The starting design is an 88-residue helical minibinder with no reliably predicted position on its target, an HTH arsR-type domain-containing protein.

Target sequence: MTKCDDFFRALSDETRQSILKMLERGQMCVCEIVRAFDVSQPTISHHLDILKRAGLIESERKGQNIYYSLNKNWFKECCCDFLSMFECCLDMVKTDKVAEKAKKIKQTARRTKKG

Starting binder: SSFRKLLSMIFSILAELKESKGEDAREKLQKDIKELAEEAEKLDDEDSKMIKEELEAAEKGPPEDSMRALKILFYKMMSKFFSSDDDQ

Modelled complex:
Amino acid sequence: MTKCDDFFRALSDETRQSILKMLERGQMCVCEIVRAFDVSQPTISHHLDILKRAGLIESERKGQNIYYSLNKNWFKECCCDFLSMFECCLDMVKTDKVAEKAKKIKQTARRTKKG
Amino acid sequence: SSFRKLLSMIFSILAELKESKGEDAREKLQKDIKELAEEAEKLDDEDSKMIKEELEAAEKGPPEDSMRALKILFYKMMSKFFSSDDDQ
Repeated sequence: MTKCDDFFRALSDETRQSILKMLERGQMCVCEIVRAFDVSQPTISHHLDILKRAGLIESERKGQNIYYSLNKNWFKECCCDFLSMFECCLDMVKTDKVAEKAKKIKQTARRTKKG
Repeated sequence: SSFRKLLSMIFSILAELKESKGEDAREKLQKDIKELAEEAEKLDDEDSKMIKEELEAAEKGPPEDSMRALKILFYKMMSKFFSSDDDQ
């Protein structure tokens, strides 16, 4: 039931951190990720499994390939959950939430650009 | 590089703290803070200077300051992790 238990362990490896940064730009297949690192494909697949089990990435089959993408909402939820466990950090969580809401309102009020 | 290694150490410490509570966790945290500070001393990057200052303050302070330092570092590290994007 604890959804964020593996969150910190999944992020404690440099290669997994780099994979997550790459996925911020868009989904990638295993071969694209392997090409970015000087490690074997089985090693990359192991890292992807760890990240997927922690909920940080999702997989989708597109044709004959499996693509991985970052679960940004889950990542944000786990960060906020950790910070809220410590009362002295609750103000930081509240401020970020208010700033996020204000950003959405400002974006909408600014203009409705066709997009 | 060196920043990513410190990140890995911090996340590893936080994972252990989530698993362990009580007196053993406190002693482990103090040892981990010392190791983190020693590793940070090997870095001459501008980005690591803020981390060195927070760890030095935590090392000198009481055990409760270690938790505060970890929270601040966690917040700073997550901000840097996302803001070091090439959004530009």

Every structure and binding outcome here is computed, and none is measured. Each variant is built on the reference, the best design so far. Residues belong to the binder unless marked as the target's.

Per the model, Phe82 to Trp with Asp86 to Pro probably leaves affinity unchanged. A larger ring in helix 4 and a stiffer loop after it still give no dependable pose, so the starting design remains the reference.

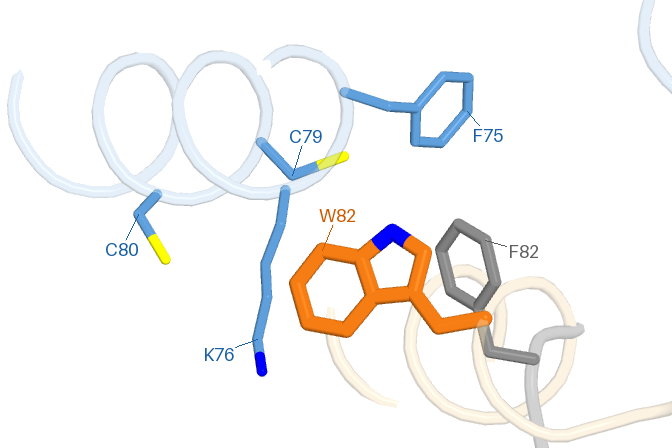
Phe82 to Trp near target Phe75 and Cys79, with the old side chain gray, the new one orange and target residues blue. In every panel, a dashed line is a polar contact in that particular model; only those that persist from model to model count as bonds in the text.

With Lys18 to Ala and Phe81 to Tyr in place, predicted engagement is worse than the reference's. Helix 1 loses a charge and helix 4 gains a hydroxyl, but neither design docks convincingly, so contacts cannot explain the drop.

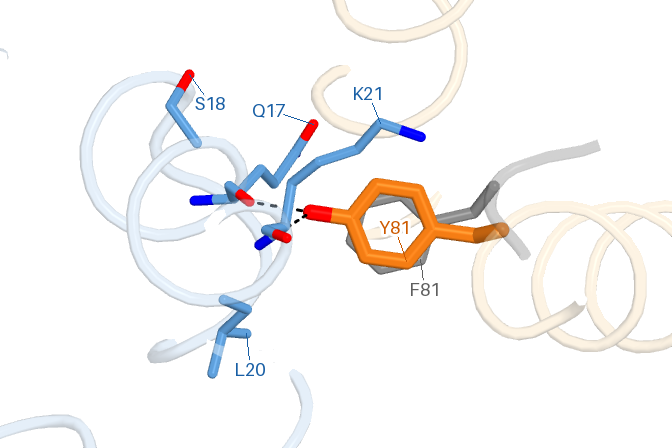
Phe81 to Tyr near target Gln17, Leu20 and Lys21.

The variant with Glu19 to Asp and Met78 to Phe should bind about as well as the reference, by prediction. A shorter acid in helix 1 and a ring in helix 4 leave the pose unresolved. Neither is kept.

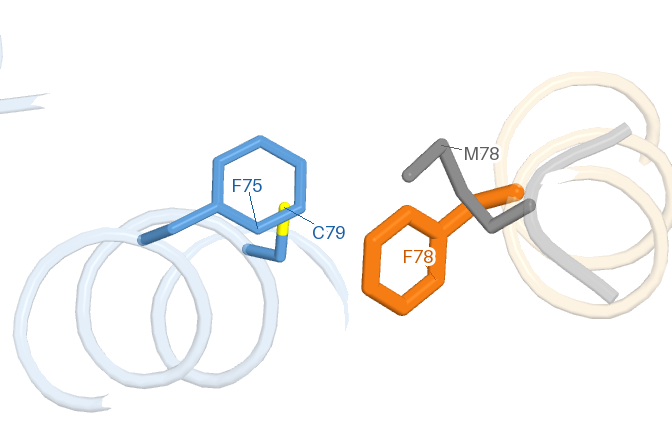
Met78 to Phe near target Phe75 and Cys79.

For Arg4 to Lys, Leu14 to Val and Lys18 to Tyr, the computed call is far better. A defined pose appears, with all three helix 1 residues at the interface. Lys4 hydrogen-bonds to target Ser18, and Val14 rests against target Phe8 and Phe82. Tyr18 lies against target Cys4, Asp5, Phe8, Phe82 and Met85, and hydrogen-bonds to target Asp81 and the backbone of target Phe82. A ring with a polar tip plausibly suits this mixed surface, though the credit cannot be divided. This variant becomes the reference.

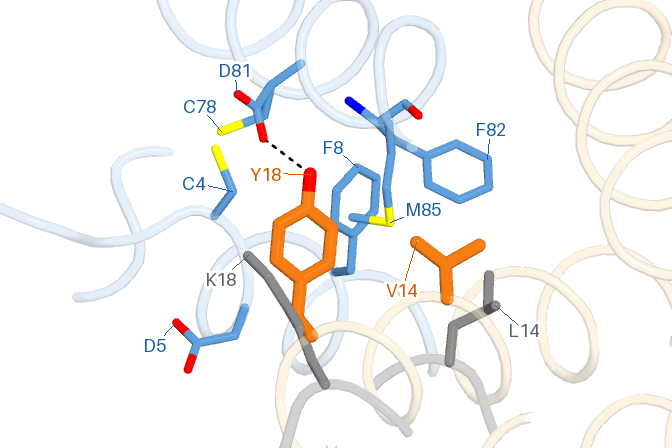
Lys18 to Tyr and Leu14 to Val near target Phe8, Asp81, Phe82 and Met85.

The predicted affinity class for Lys71 to Ser with Phe74 to Met is compromised. In helix 4, Lys71 lies along target Phe82 and Leu83 and hydrogen-bonds to the latter's backbone, whereas the short serine meets only target Phe86. Met74 keeps target Phe8 and Phe82 but loses target Cys79 and Leu83. Met78 picks up that cysteine, apparently without making up the difference. The reference stands.

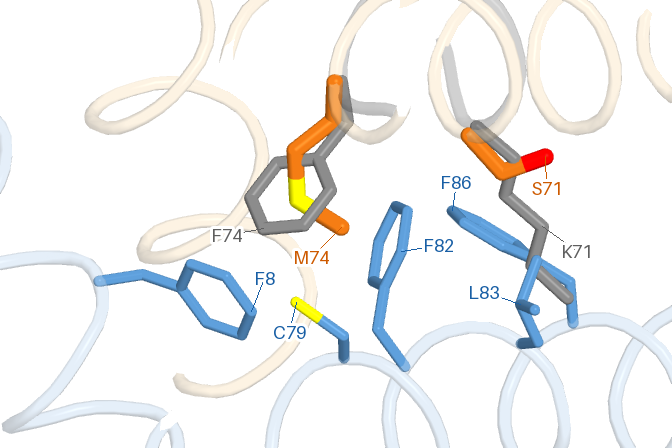
Lys71 to Ser and Phe74 to Met near target Phe8, Phe82 and Leu83.

Benchmarked against the reference, Lys4 to Arg with Val14 to Pro ranks far lower for predicted binding, and the pose becomes uncertain. Arginine could in principle still hydrogen-bond to target Ser18. Proline is the likelier problem, since it would disturb helix 1 where Val14 meets target Phe8 and Phe82.

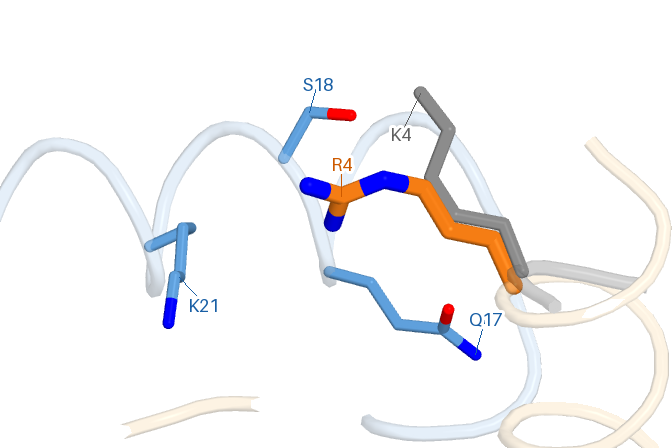
Lys4 to Arg near target Gln17, Ser18 and Lys21.

Per the model, Phe11 to Trp with Tyr75 to Val probably lowers affinity sharply. No trustworthy pose remains. Phe11 fits against target Phe8, Leu11 and Ser12, where tryptophan may be too bulky. Valine replaces a ring that touches target Val98, and its branching is also less suited to a helix.

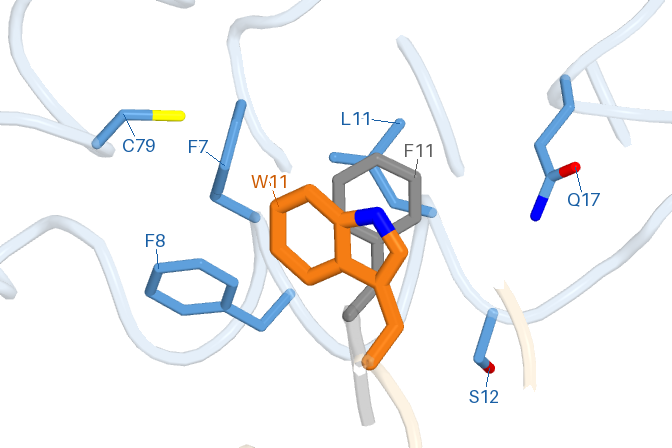
Phe11 to Trp near target Phe8, Leu11 and Ser12.

With Ala15 to Glu and Phe81 to Glu in place, modelled engagement is far worse, and docking is unresolved. Ala15 sits against target Phe8 and Arg9, while Phe81 leans on target Lys21 and hydrogen-bonds to it through the backbone. Acids might seem to suit those basic neighbours, but close nonpolar packing probably matters more at one or both sites.

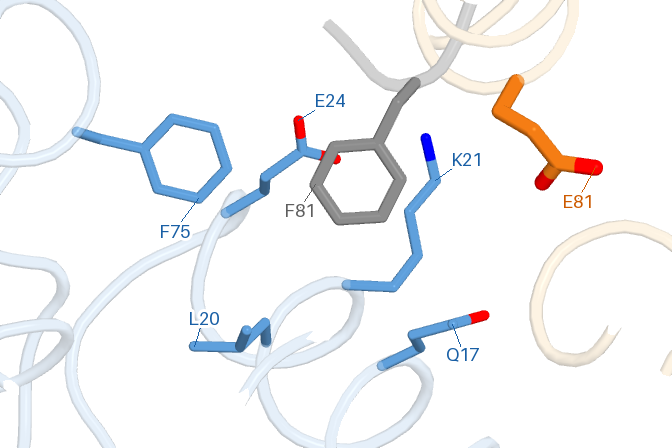
Phe81 to Glu near target Leu20, Lys21 and Glu24.

The variant with Ser8 to Gly and Phe11 to Met is predicted to bind more tightly, and becomes the reference. Ser8 hydrogen-bonds to target Gln17 and the backbone of target Ser12, which glycine only grazes. Met11 keeps the ring's partners, target Phe8, Leu11 and Ser12. Meanwhile, the Lys4 backbone gains a hydrogen bond to target Gln17, and Met78 reaches target Leu11. Slimmer side chains may let the helices settle more comfortably.

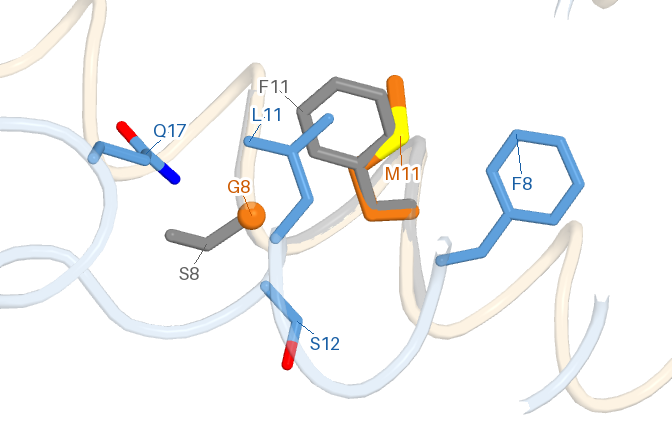
Phe11 to Met and Ser8 to Gly near target Phe8, Leu11, Ser12 and Gln17.

For Lys5 to Gln with Phe74 to Ala, the computed call is far worse, with no settled pose. Lys5 only brushes target Glu14, but Phe74 fills the space among target Phe8, Cys79, Phe82 and Leu83. Alanine would leave a hole in this hydrophobic patch, which seems the likelier cause.

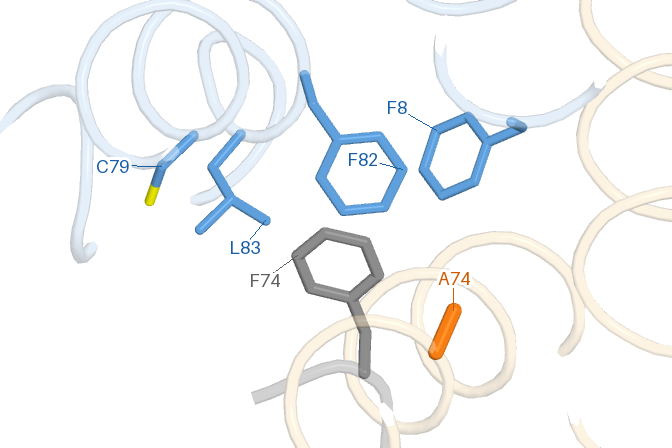
Phe74 to Ala near target Phe8, Cys79, Phe82 and Leu83.

The predicted affinity class for Leu70 to Glu, Ile72 to Met and Tyr75 to Phe is compromised. Met72 newly reaches target Met92, Phe75 sits more firmly on target Leu83, Leu17 meets target Phe82, and Lys71 meets target Cys89. However, Glu70 nearly loses leucine's contact with target Phe82, and Lys71 loses a hydrogen bond to the backbone of target Met85. A charge beside that aromatic ring may outweigh the added packing. None is kept.

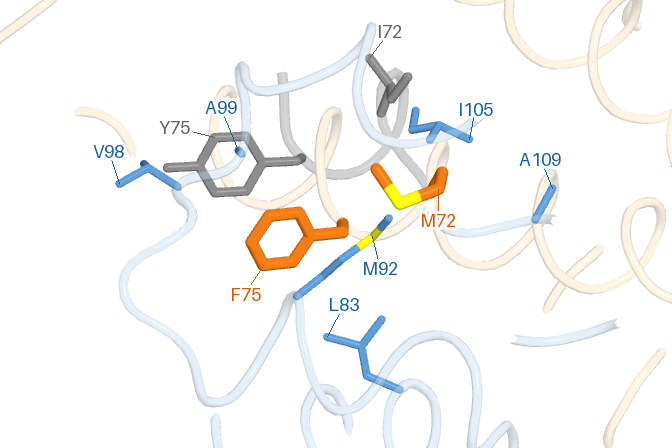
Tyr75 to Phe and Ile72 to Met near target Leu83 and Met92.

Benchmarked against the reference, Lys5 to Leu with Phe74 to Met ranks higher for predicted binding and takes its place. Leu5, like the lysine, hardly meets target Glu14. Met74 lets go of target Phe8 but holds target Cys79, Phe82 and Leu83, and Ser12 gains a hydrogen bond to target Arg9. Met74 also appears in the weaker variant with Ser71, so that loss may reflect the serine or the earlier background.

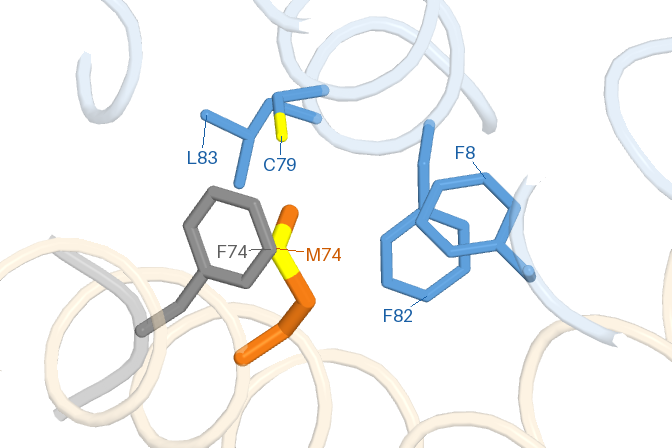
Phe74 to Met near target Phe8, Cys79, Phe82 and Leu83.

Per the model, combining Lys4 to Glu, Leu17 to Pro and Ser83 to Pro probably lowers affinity greatly. The pose is no longer reliable. Lys4 lies against target Glu14 and hydrogen-bonds to target Gln17 and Ser18, so an acid here could be repelled. Leu17 touches target Phe82, and Ser83 has no lasting contact, but proline could distort either helix.

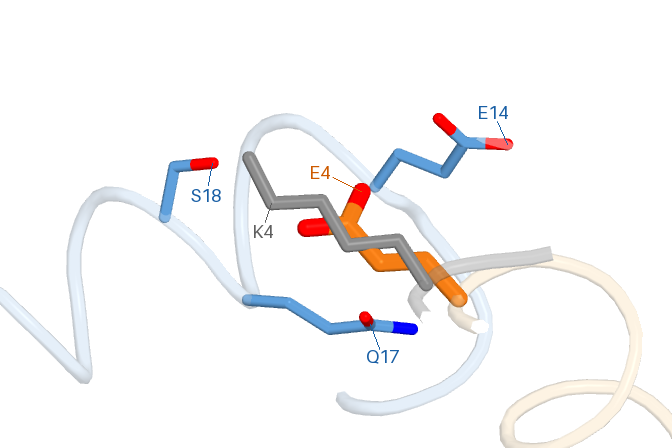
Lys4 to Glu near target Glu14, Gln17 and Ser18.

With Val14 to Ile, Tyr18 to Val and Met74 to Leu in place, predicted engagement is far worse, and the binder has no clear placement. All three positions touch target Phe82. Isoleucine and leucine preserve hydrophobic character, but valine can supply neither the broad face of Tyr18 nor its side-chain hydrogen bonding, making it the leading suspect.

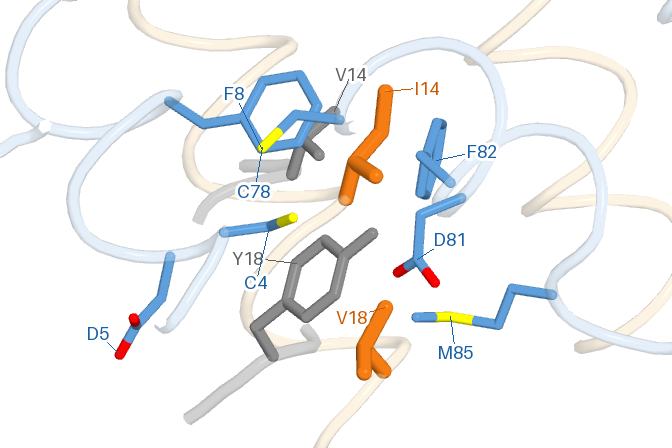
Tyr18 to Val and Val14 to Ile near target Phe8, Asp81 and Phe82.

The variant with Met67 to Ile and Ile72 to Lys is expected to bind far less tightly, and its docking is uncertain. Met67 rests on target Phe82 and Phe86, where a branched residue may fit differently. Ile72 has no persistent target contact, so any harm from lysine may be indirect.

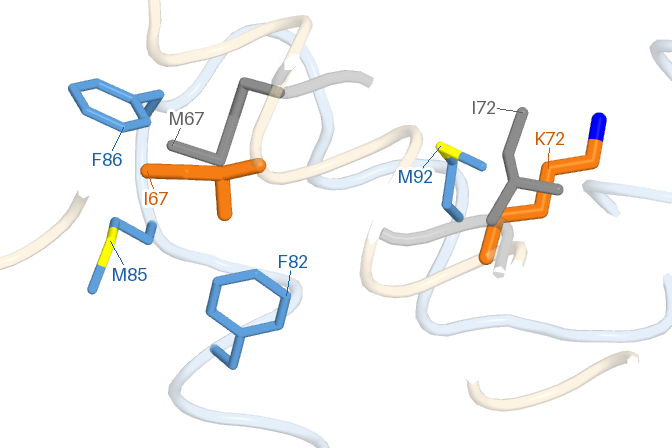
Met67 to Ile and Ile72 to Lys near target Phe82, Phe86 and Met92.

For Met67 to Ile with Tyr75 to Leu, the computed call is no real difference, so the reference stays. Ile67 keeps target Phe86 but loses target Phe82, and Leu75 covers target Leu83 as tyrosine does. Since Ile67 is tolerated here, Lys72 looks the likelier cause of the preceding drop.

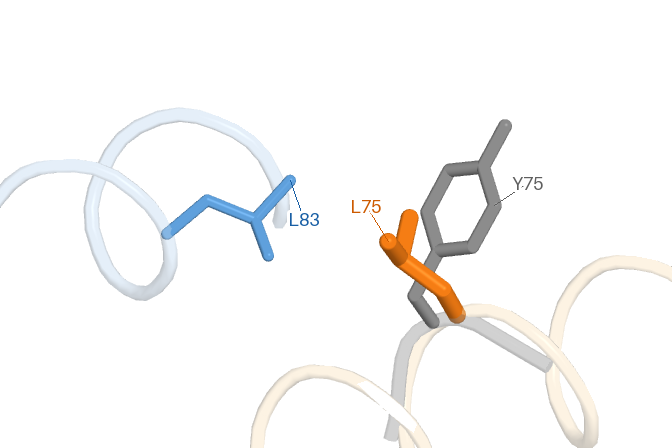
Tyr75 to Leu near target Leu83.

The predicted affinity class for Ile51 to Val with Pro63 to Met is compromised. These positions, in helices 3 and 4, stay out of steady contact with the target before and after. The interface does not explain the loss, which may arise in the binder's own fold.

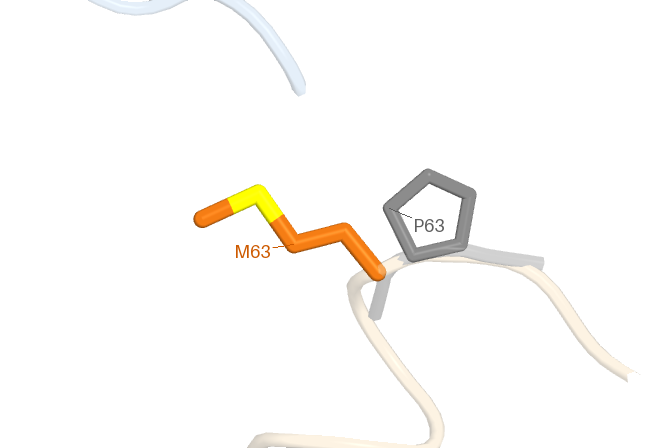
Pro63 to Met, with no target residue close enough to draw.

Benchmarked against the reference, Glu19 to Lys with Phe81 to Leu ranks far lower for predicted binding, and no dependable pose survives. Glu19 sits near the like-charged target Asp5 but forms a salt bridge with target Arg9, which lysine would turn into repulsion. Leucine may also cover target Gln17, Leu20 and Lys21 less fully than Phe81 does.

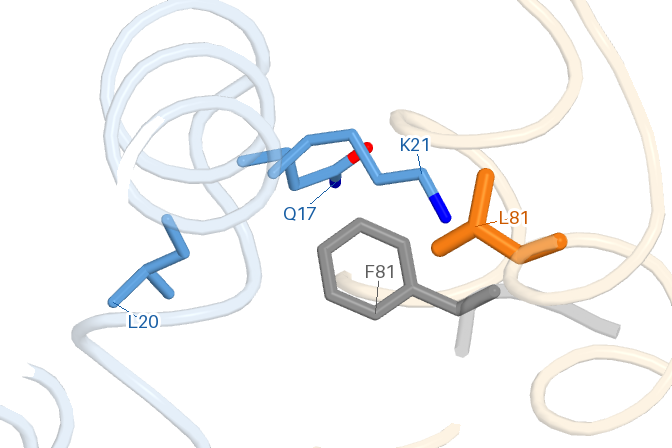
Phe81 to Leu near target Gln17, Leu20 and Lys21.

The best design overall carries Arg4 to Lys, Lys5 to Leu, Ser8 to Gly, Phe11 to Met, Leu14 to Val, Lys18 to Tyr and Phe74 to Met. Its interface is confidently modelled, and its predicted binding is far better than that of the start.

Final binder: SSFKLLLGMIMSIVAELYESKGEDAREKLQKDIKELAEEAEKLDDEDSKMIKEELEAAEKGPPEDSMRALKILMYKMMSKFFSSDDDQ

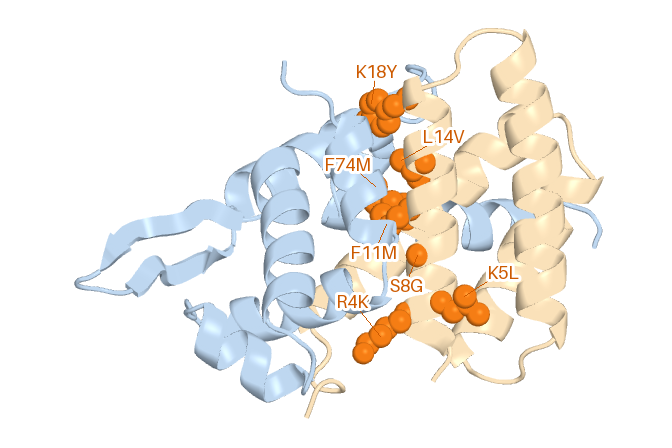
The final complex, with the target pale blue, the binder pale orange and side chains that differ from the start as orange spheres.

The predictions favor a binder whose helices 1 and 4 cover the hydrophobic surface around target Phe8, Leu11, Cys79, Phe82 and Leu83. Helix 1 does best with Met11, a compact Val14, a small Ala15, Leu17, and Tyr18 to combine packing with hydrogen bonds. Helix 4 calls for substantial nonpolar side chains at 67, 70, 74, 75 and 78, with some latitude at 67 and 75, and a long Lys71 that reaches the target's backbone. At the edges, the favored pairings are Lys4 with target Gln17 and Ser18, Ser12 and Glu19 with target Arg9, and Phe81 with target Leu20 and Lys21.

Because the mutations come in groups, individual effects remain inferences. The predictions argue against prolines within the contact helices, charges in place of packed nonpolar residues, reversed charges at 4 or 19, extra bulk at 11, and small side chains at 18, 71 or 74. They also favor leaving Ile51, Pro63 and Ile72 alone, even though these make no steady contact with the target.